# A minibinder against a DUF2442 domain-containing protein

The binder covered a patch of strands and adjoining loops on a DUF2442 domain-containing protein from unclassified Bacteroidota. The strands displayed a tyrosine, a phenylalanine and a serine, while the loops supplied a mixture of nonpolar, polar and charged side chains. All structures and effects described here were computed, not measured.

Target sequence: MKNIKIEGFWNIIPKIKKISFHIKGKIQVDFEDGRSIIIPLLYFPSIKKLNTKERKKWYLFGNGFSFEDSNEVFHIEQILGNFQKYKHETK

Starting binder, 92 residues: DKKRRRLRKALIFLKMLLAKNGEEEASDEDFITLIKRYLEYVEKGKSEALLEAIEKRLDAYGVSFEEFSDVMESIRALGFTSEEILEEAEKQ

Backbone model:
């Protein structure tokens, strides 16, 4: 039995391919599935305060990422707009 | 020092993922137990019983095995022993 598939990115878990800062004041996140998201750094003050060299030192751990010079860890869902669920909480 | 900082951050991320992603939140004991079972699963043969036990607990926390394993494999790639990973996890 064949199901009619609705167009779109259904059931595709986004995986980060690359992080860049080519647009002033914005972070660009490229995904393995070919999507790219460009959002203002206003919502990421711990990234905004990093200088150009520090921003290049990003690294991944699964669906998470960080920078060598930041104490914060981020989930891709914070980029996609579900930040309440994955907000890093300090105790 | 650099690799240990990455290990800490990855473990903090993993704990956050298990604590805030589903209907249930993982306890500190569940966090450590899941890591221990995963390391056993990959190092001592990929037992279906271990896989099912890990998946069942992860489902309760809203985390897929793929998502959990992707983080764990990033951690393992840092080159620490299982004991070193567990020691650091207990600090988080």
């Amino acid at each position: 039995m064949k199901n009619i598939k609705i167009e779109g990115f259904w059931n595709i878990i986004p995986k980060i391919k690359k992080i860049s800062f080519h647009i002033k004041g914005k972070i660009q996140v490229d995904f393995e599935d070919g999507r790219s998201i460009i959002i203002p750094l206003l919502y990421f003050p711990s990234i905004k305060k990093l200088n150009t060299k520090e921003r290049k030192k990003w690294y991944l751990f699964g669906n998470g990422f960080s920078f060598e010079d930041s104490n914060e860890v981020f989930h891709i869902e914070q980029i996609l707009g579900n930040f309440q669920k994955y907000k890093h909480e300090t105790k | 020092d650099k690799k240990r900082r990455r290990l800490r951050k990855a473990l903090i991320f993993l704990k956050m993922l298990l604590a805030k992603n589903g209907e249930e939140e993982a306890s500190d004991e569940d966090f450590i137990t899941l890591i221990k079972r995963y390391l056993e699963y990959v190092e001592k043969g990929k037992s279906e019983a271990l896989l099912e036990a890990i998946e069942k607990r992860l489902d309760a926390y809203g985390v897929s095995f793929e998502e959990f394993s992707d983080v764990m494999e990033s951690i393992r790639a840092l080159g620490f022993t299982s004991e070193e990973i567990l020691e650091e996890a207990e600090k988080q």

Binder helix 1 lay across target Tyr59, Phe61 and Val73 and reached the loop from Glu68 to Asn71. The binder loop following that helix met target Lys85 and Tyr86, and helix 4 touched target Lys15, Phe61, Gly62 and His75. Each mutant was made from, and compared with, the best design so far, called the baseline. All substitutions were in the binder.

## The binder loop and the face of helix 1

With Asn21 changed to Tyr, predicted affinity stayed about the same. In the binder loop, Asn21 had hydrogen bonded to target Lys85 and Tyr86. The longer Tyr instead rested against target Glu77 and hydrogen bonded to it. One set of polar contacts seemed as useful as the other, and the baseline kept Asn.

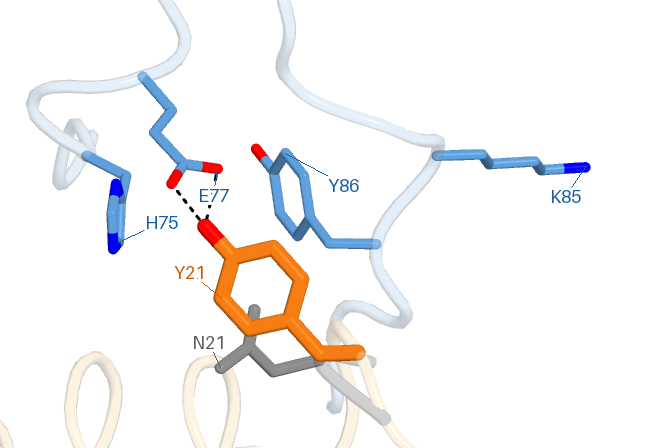
Asn21 to Tyr near target His75, Glu77, Lys85 and Tyr86, with the old side chain gray, the new one orange and target residues blue. Here and below, any dashes link polar atoms that lie close in one sampled model; the discussion ignores those that don't recur across predictions.

The Arg6 to Phe mutant, modelled with the target, seemed no different as a binder. On helix 1, Arg6 had leaned on target Tyr59 and formed a salt bridge with Glu68. Phe gave up the bridge but lay against target Tyr59, Leu60 and Phe61, and binder Lys9 also fitted more closely against the strands. The extra packing may have offset the lost charge pair. Arg6 stayed.

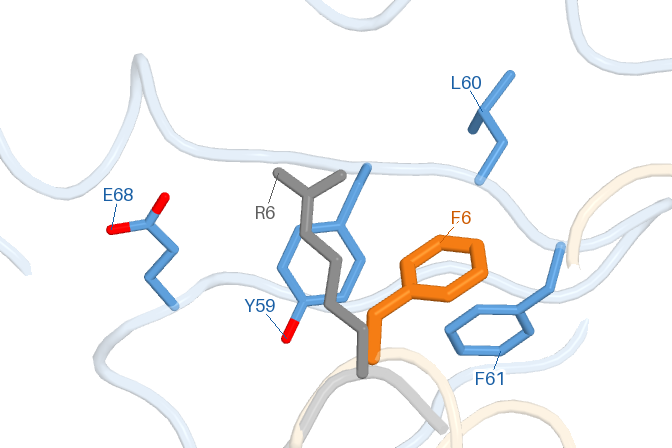
Arg6 to Phe, with target Tyr59, Leu60, Phe61 and Glu68.

For Phe13 to Lys together with Val71 to Leu, predicted binding was far lower. Phe13, on helix 1, had nestled among target Phe61, Asn63, Gly64, Val73 and His75, whereas Val71, on helix 4, only grazed Phe61 and Gly62. The mutant could not be placed reliably on the target. Replacing a well-enclosed ring with a charged chain was a plausible cause, but neither substitution was tested alone. Both were discarded.

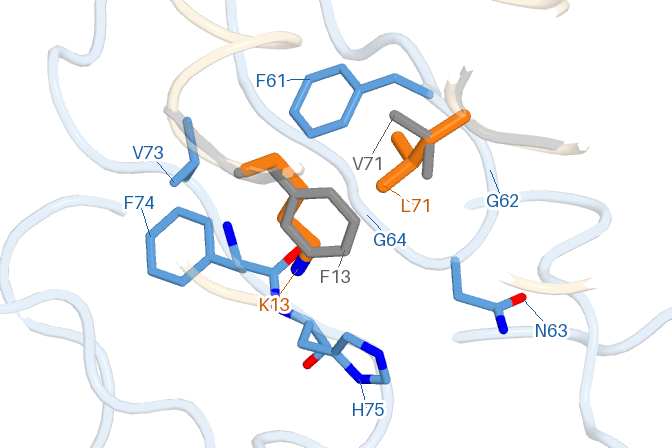
Phe13 to Lys and Val71 to Leu, laid onto the earlier design's pose, with target Phe61 to Gly64 and Val73 to His75.

Modelling Arg6 to Glu indicated impaired binding. Glu still touched target Tyr59, but it put a negative charge beside Glu68, where Arg had formed a salt bridge. Since Phe had lost that bridge at no apparent cost, repulsion was the likelier explanation. The mutant was dropped, despite a new bridge from binder Lys2 to target Glu68 and added packing by binder Met16 and Val71.

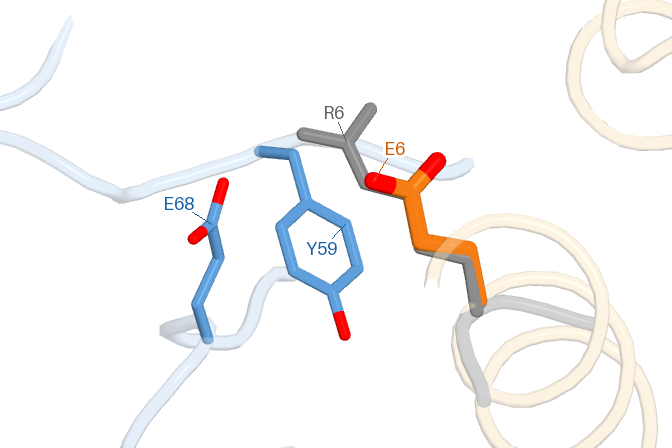
Arg6 to Glu, with target Tyr59 and Glu68.

Introducing Ile12 to Leu left the baseline's predicted grip essentially unchanged. On helix 1, Ile12 had only brushed target Val73, and Leu, which branches farther from the backbone, made fuller contact with it. That small nonpolar gain apparently counted for little, and Ile remained.

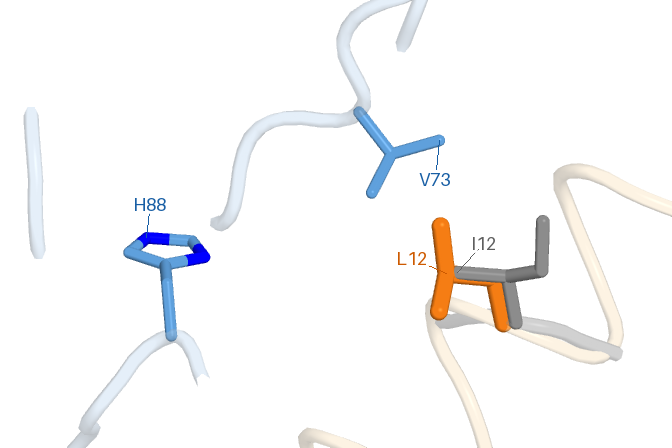
Ile12 to Leu, with target Val73 and His88.

Lys9 was changed to His, and the computed outcome was no real change. From helix 1, Lys9 had hydrogen bonded to target Tyr59 and Ser66 and to the backbone of Phe67 and Ser70, while lying against Val73. His lost the backbone bonds but kept the others and added contact with target Phe61. Binder Lys2 also paired with target Glu68. A full positive charge thus seemed unnecessary at position 9. His was not adopted.

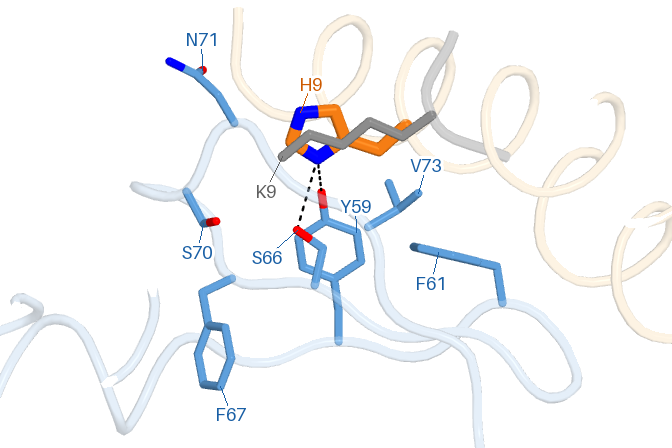
Lys9 to His, with target Tyr59, Phe61, Ser66, Phe67, Ser70, Asn71 and Val73.

When Arg6 became Lys, affinity was expected to hold steady. Lys preserved the contact with target Tyr59 and the salt bridge to Glu68, which binder Lys2 now joined. Either long basic side chain appeared to suit a position between an aromatic ring and an acid, and Arg was retained.

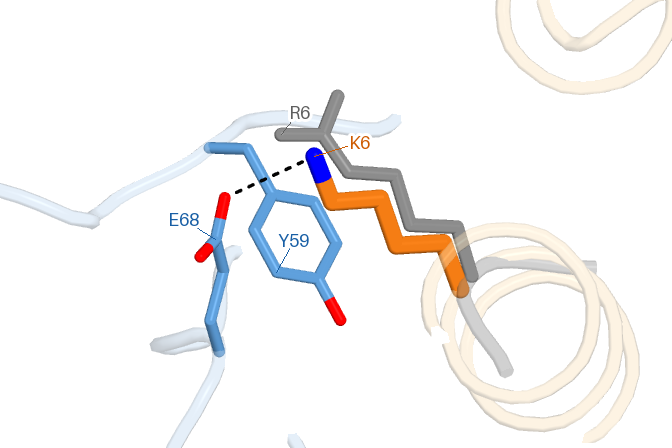
Arg6 to Lys, with target Tyr59 and Glu68.

## Helix 4 and the loop beside target Lys85

The modelled Glu66 to Asp mutant appeared to bind about as well as the baseline. On helix 4, Glu66 had formed a salt bridge with target Lys15. Asp, one carbon shorter, made no lasting contact with the target. The bridge was probably worth little, as is common for charge pairs exposed to water. Glu66 stayed.

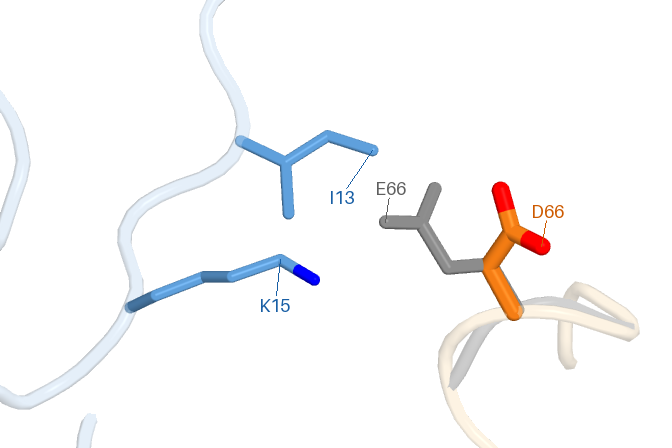
Glu66 to Asp, with target Ile13 and Lys15.

For Lys20 to Gln combined with Asn21 to Tyr, computed binding was steady. Lys20 had scarcely reached target Lys85, and Gln settled against Tyr86. Tyr21 again gave up the bonds Asn had made to target Lys85 and Tyr86, this time hydrogen bonding to His75. Its change of partner between mutants suggested that it had no strongly preferred site. Neither substitution was kept.

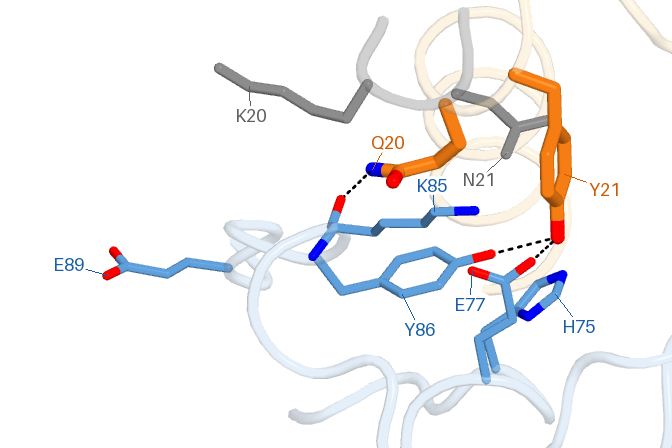
Lys20 to Gln and Asn21 to Tyr, with target His75, Glu77, Lys85, Tyr86 and Glu89.

## Helix 1 over the target's strands

The prediction for Lys9 to Asn together with Lys20 to Arg was improved binding. Asn9 kept the hydrogen bonds to target Tyr59, Ser66 and the Ser70 backbone, lost the one to Phe67, and touched Phe61 as well as Val73. Arg20 lay against target Lys85, despite their like charges, and hydrogen bonded to Tyr86. Binder Arg8, Met16 and Val71 gained contact with target Asn71, Val73 and Phe61 respectively, while binder Arg5 lost a backbone bond to target Ser70.

The compact amide may have let helix 1 sit more snugly, but this mutant could not divide the credit between its substitutions. Both were carried into the new baseline.

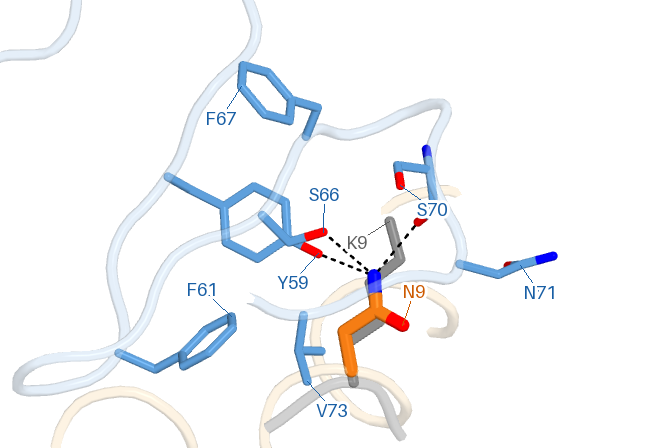
Lys9 to Asn, with target Tyr59, Phe61, Ser66, Phe67, Ser70, Asn71 and Val73.

Adding Ala10 to Met to that baseline tightened its predicted grip. On helix 1, Ala10 had touched only target Phe61, whereas Met spanned both Tyr59 and Phe61. Its flexible, sulfur-containing chain suits aromatic rings and probably covered surface that a methyl group could not reach. The gain came even though binder Arg20 lost its hydrogen bond to target Tyr86 and binder Glu66 its bridge to target Lys15. Met10 joined the baseline.

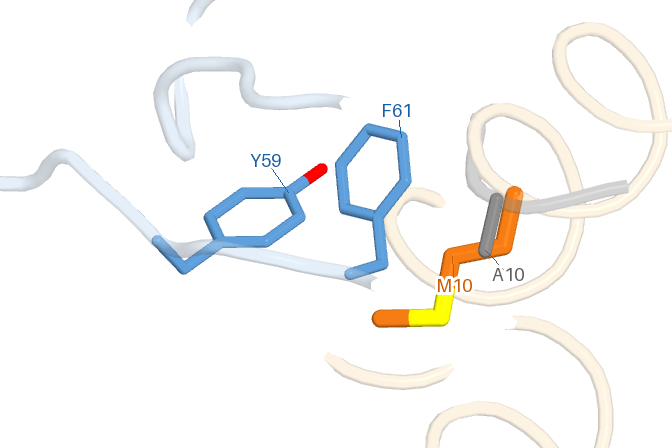
Ala10 to Met, with target Tyr59 and Phe61.

Asn9 was then changed to Asp, and predicted binding declined sharply. Asp kept the contacts with target Tyr59 and Val73 but lost the hydrogen bonds to Ser66 and the Ser70 backbone, and binder Arg5 came away from target Asp69. Although nearly the same shape as Asn, Asp cannot normally donate a side-chain hydrogen bond, and its charge is costly to bury. Both properties probably counted against it so near the target's acidic loop. Asn9 stayed.

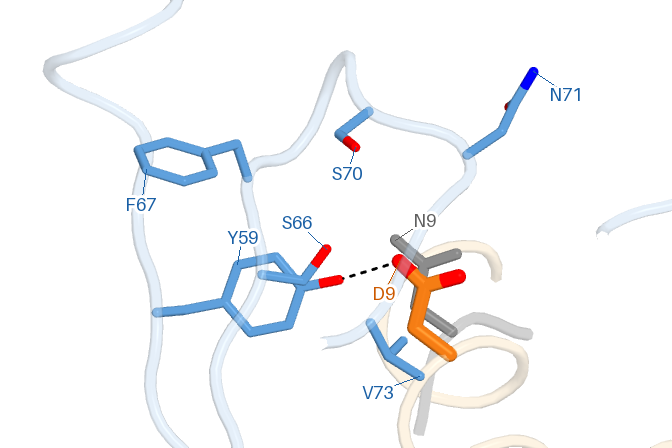
Asn9 to Asp, with target Tyr59, Ser66, Phe67, Ser70, Asn71 and Val73.

## Helices 1 and 4 and their surroundings

With Ile12 to Leu and Asp70 to Gly made together, predicted affinity stayed about level. Leu12 again fitted against target Val73. On helix 4, Asp70 had once formed a salt bridge with target Lys15 but was only marginally in contact in this baseline, so Gly removed little. Binder Glu67 gained hydrogen bonds to target Asn63 and His75, while binder Arg5 lost touch with target Asp69. The pair was not carried forward.

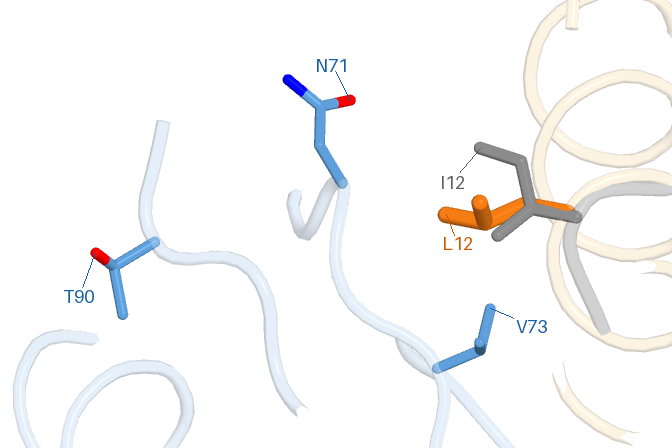
Ile12 to Leu, with target Asn71, Val73 and Thr90.

The Phe65 to Trp mutant, modelled in the complex, seemed neither stronger nor weaker. Neither ring made sustained contact with the target from this position on helix 4. Binder Lys2 lost its salt bridge to target Glu68 without evident cost, and Phe65 remained.

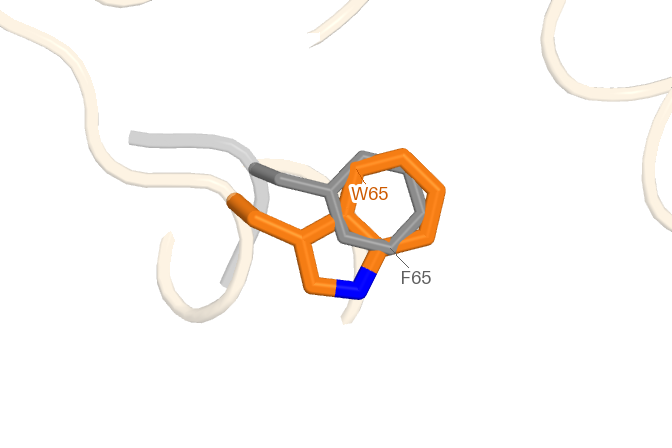
Phe65 to Trp, with no target residue close enough to be drawn.

For Asn9 to His, predicted binding was lower. His kept the hydrogen bonds to target Tyr59 and the Ser70 backbone and the contact with Val73, but lost the bond to Ser66. Binder Arg5 also left target Asp69. Earlier, His had kept the Ser66 bond and matched Lys, but here it was compared with Asn, and Met10 now lay next to it. Both unfavorable substitutions at position 9 lacked the Ser66 bond, which suggested that it mattered. Asn was retained.

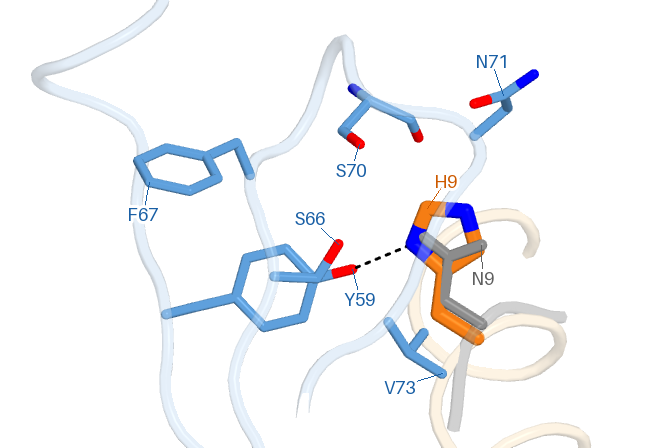
Asn9 to His, with target Tyr59, Ser66, Phe67, Ser70, Asn71 and Val73.

## The binder's periphery

Modelling Glu25 to Pro indicated essentially unaltered binding. This position on helix 2 had no persistent target contact with either residue. Proline can disrupt a helix, but any local effect apparently did not reach the interface. Glu25 stayed.

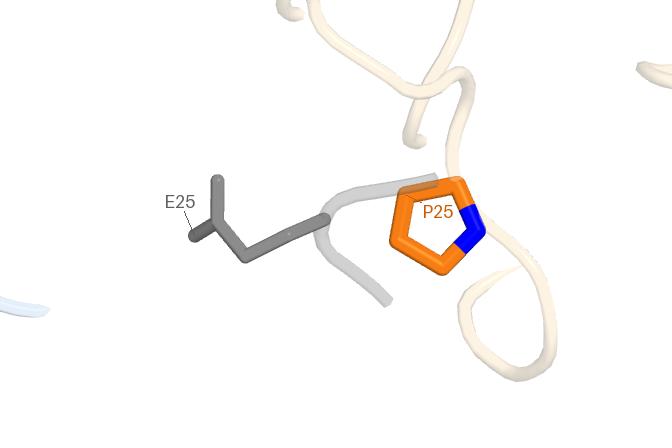
Glu25 to Pro, with the old binder laid onto the new pose and no target residue close enough to be drawn.

Placing Arg5 to Leu on the baseline left its computed grip much the same. Near the start of helix 1, Arg5 had hydrogen bonded to target Asn71 and the Glu68 backbone and rested against Asp69. Leu merely skimmed this region. Binder Arg6 moved against target Glu68, and binder Lys2 came near the like charge of target Lys57. The Arg5 contacts therefore seemed dispensable, although the baseline kept Arg.

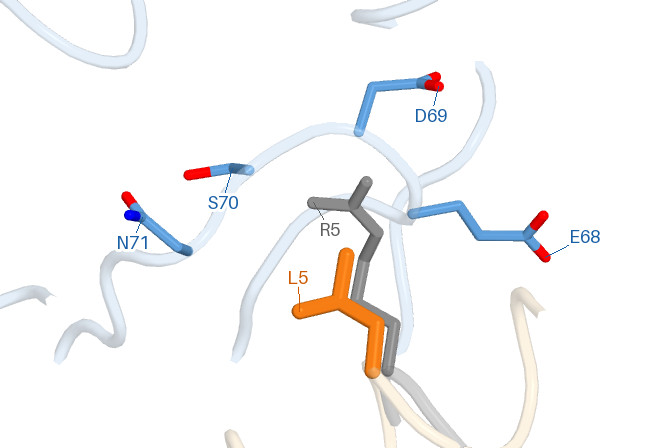
Arg5 to Leu, with target Glu68, Asp69, Ser70 and Asn71.

Arg20 was changed to Ala, with no appreciable change in predicted binding. Arg had lain against the similarly charged target Lys85, whereas Ala touched Tyr86. Binder Asn21 gained a hydrogen bond to target Lys85, and binder Glu67 gained one to target Asn63. This tolerance pointed toward Asn9 as the source of the earlier paired gain, though only indirectly, since Met10 had been added in between. Arg20 remained.

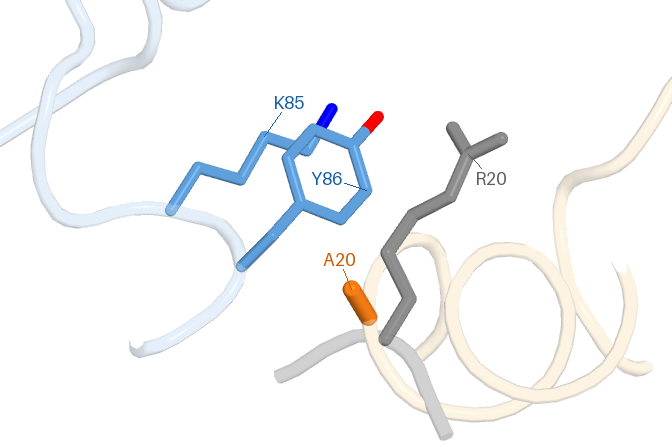
Arg20 to Ala, with target Lys85 and Tyr86.

When Ala19 became Leu, affinity was expected to stay put. At the end of helix 1, neither side chain held a steady contact with the target, so the added nonpolar bulk apparently found nothing to cover. Ala19 was kept.

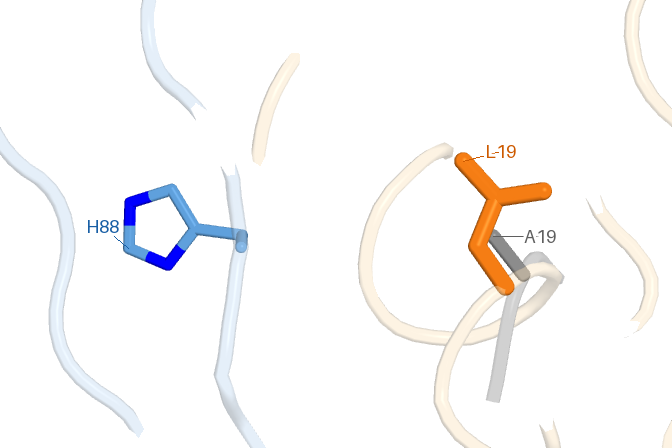
Ala19 to Leu, with target His88.

## The interface as a whole

The best design carried Lys9 to Asn, Ala10 to Met and Lys20 to Arg. It was predicted to bind far better than the starting design, and its interface was modelled with confidence.

Final binder sequence: DKKRRRLRNMLIFLKMLLARNGEEEASDEDFITLIKRYLEYVEKGKSEALLEAIEKRLDAYGVSFEEFSDVMESIRALGFTSEEILEEAEKQ

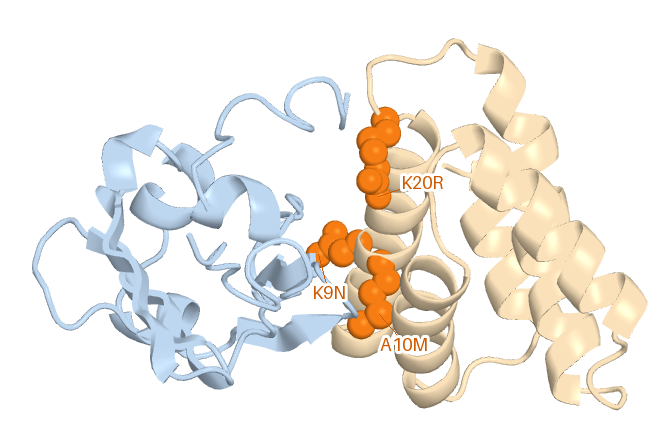
The final complex, with the target pale blue, the binder pale orange and the side chains that differ from the start as orange spheres.

The predictions favored an interface carried by binder positions 9, 10 and probably 13 on helix 1. Position 9 did best with a compact, neutral amide that hydrogen bonded to target Tyr59, Ser66 and the Ser70 backbone. Position 10 favored Met over Ala, a longer nonpolar chain that covered both target Tyr59 and Phe61. Position 13 held an aromatic ring among target Phe61, Val73 and His75, although the evidence for its importance came from its contacts and one double mutant. Position 6 accepted a basic side chain paired with target Glu68 or an aromatic one laid on the strands.

Around that center, the substitutions tried at binder positions 5, 12, 19, 20, 21, 25, 65, 66 and 70 showed no clear effect of their own, even when contacts were gained or lost. What the predictions argued for avoiding was an acid at position 6 or 9, a side chain at 9 that gave up the bond to target Ser66, and, more tentatively, a charged residue in place of Phe13.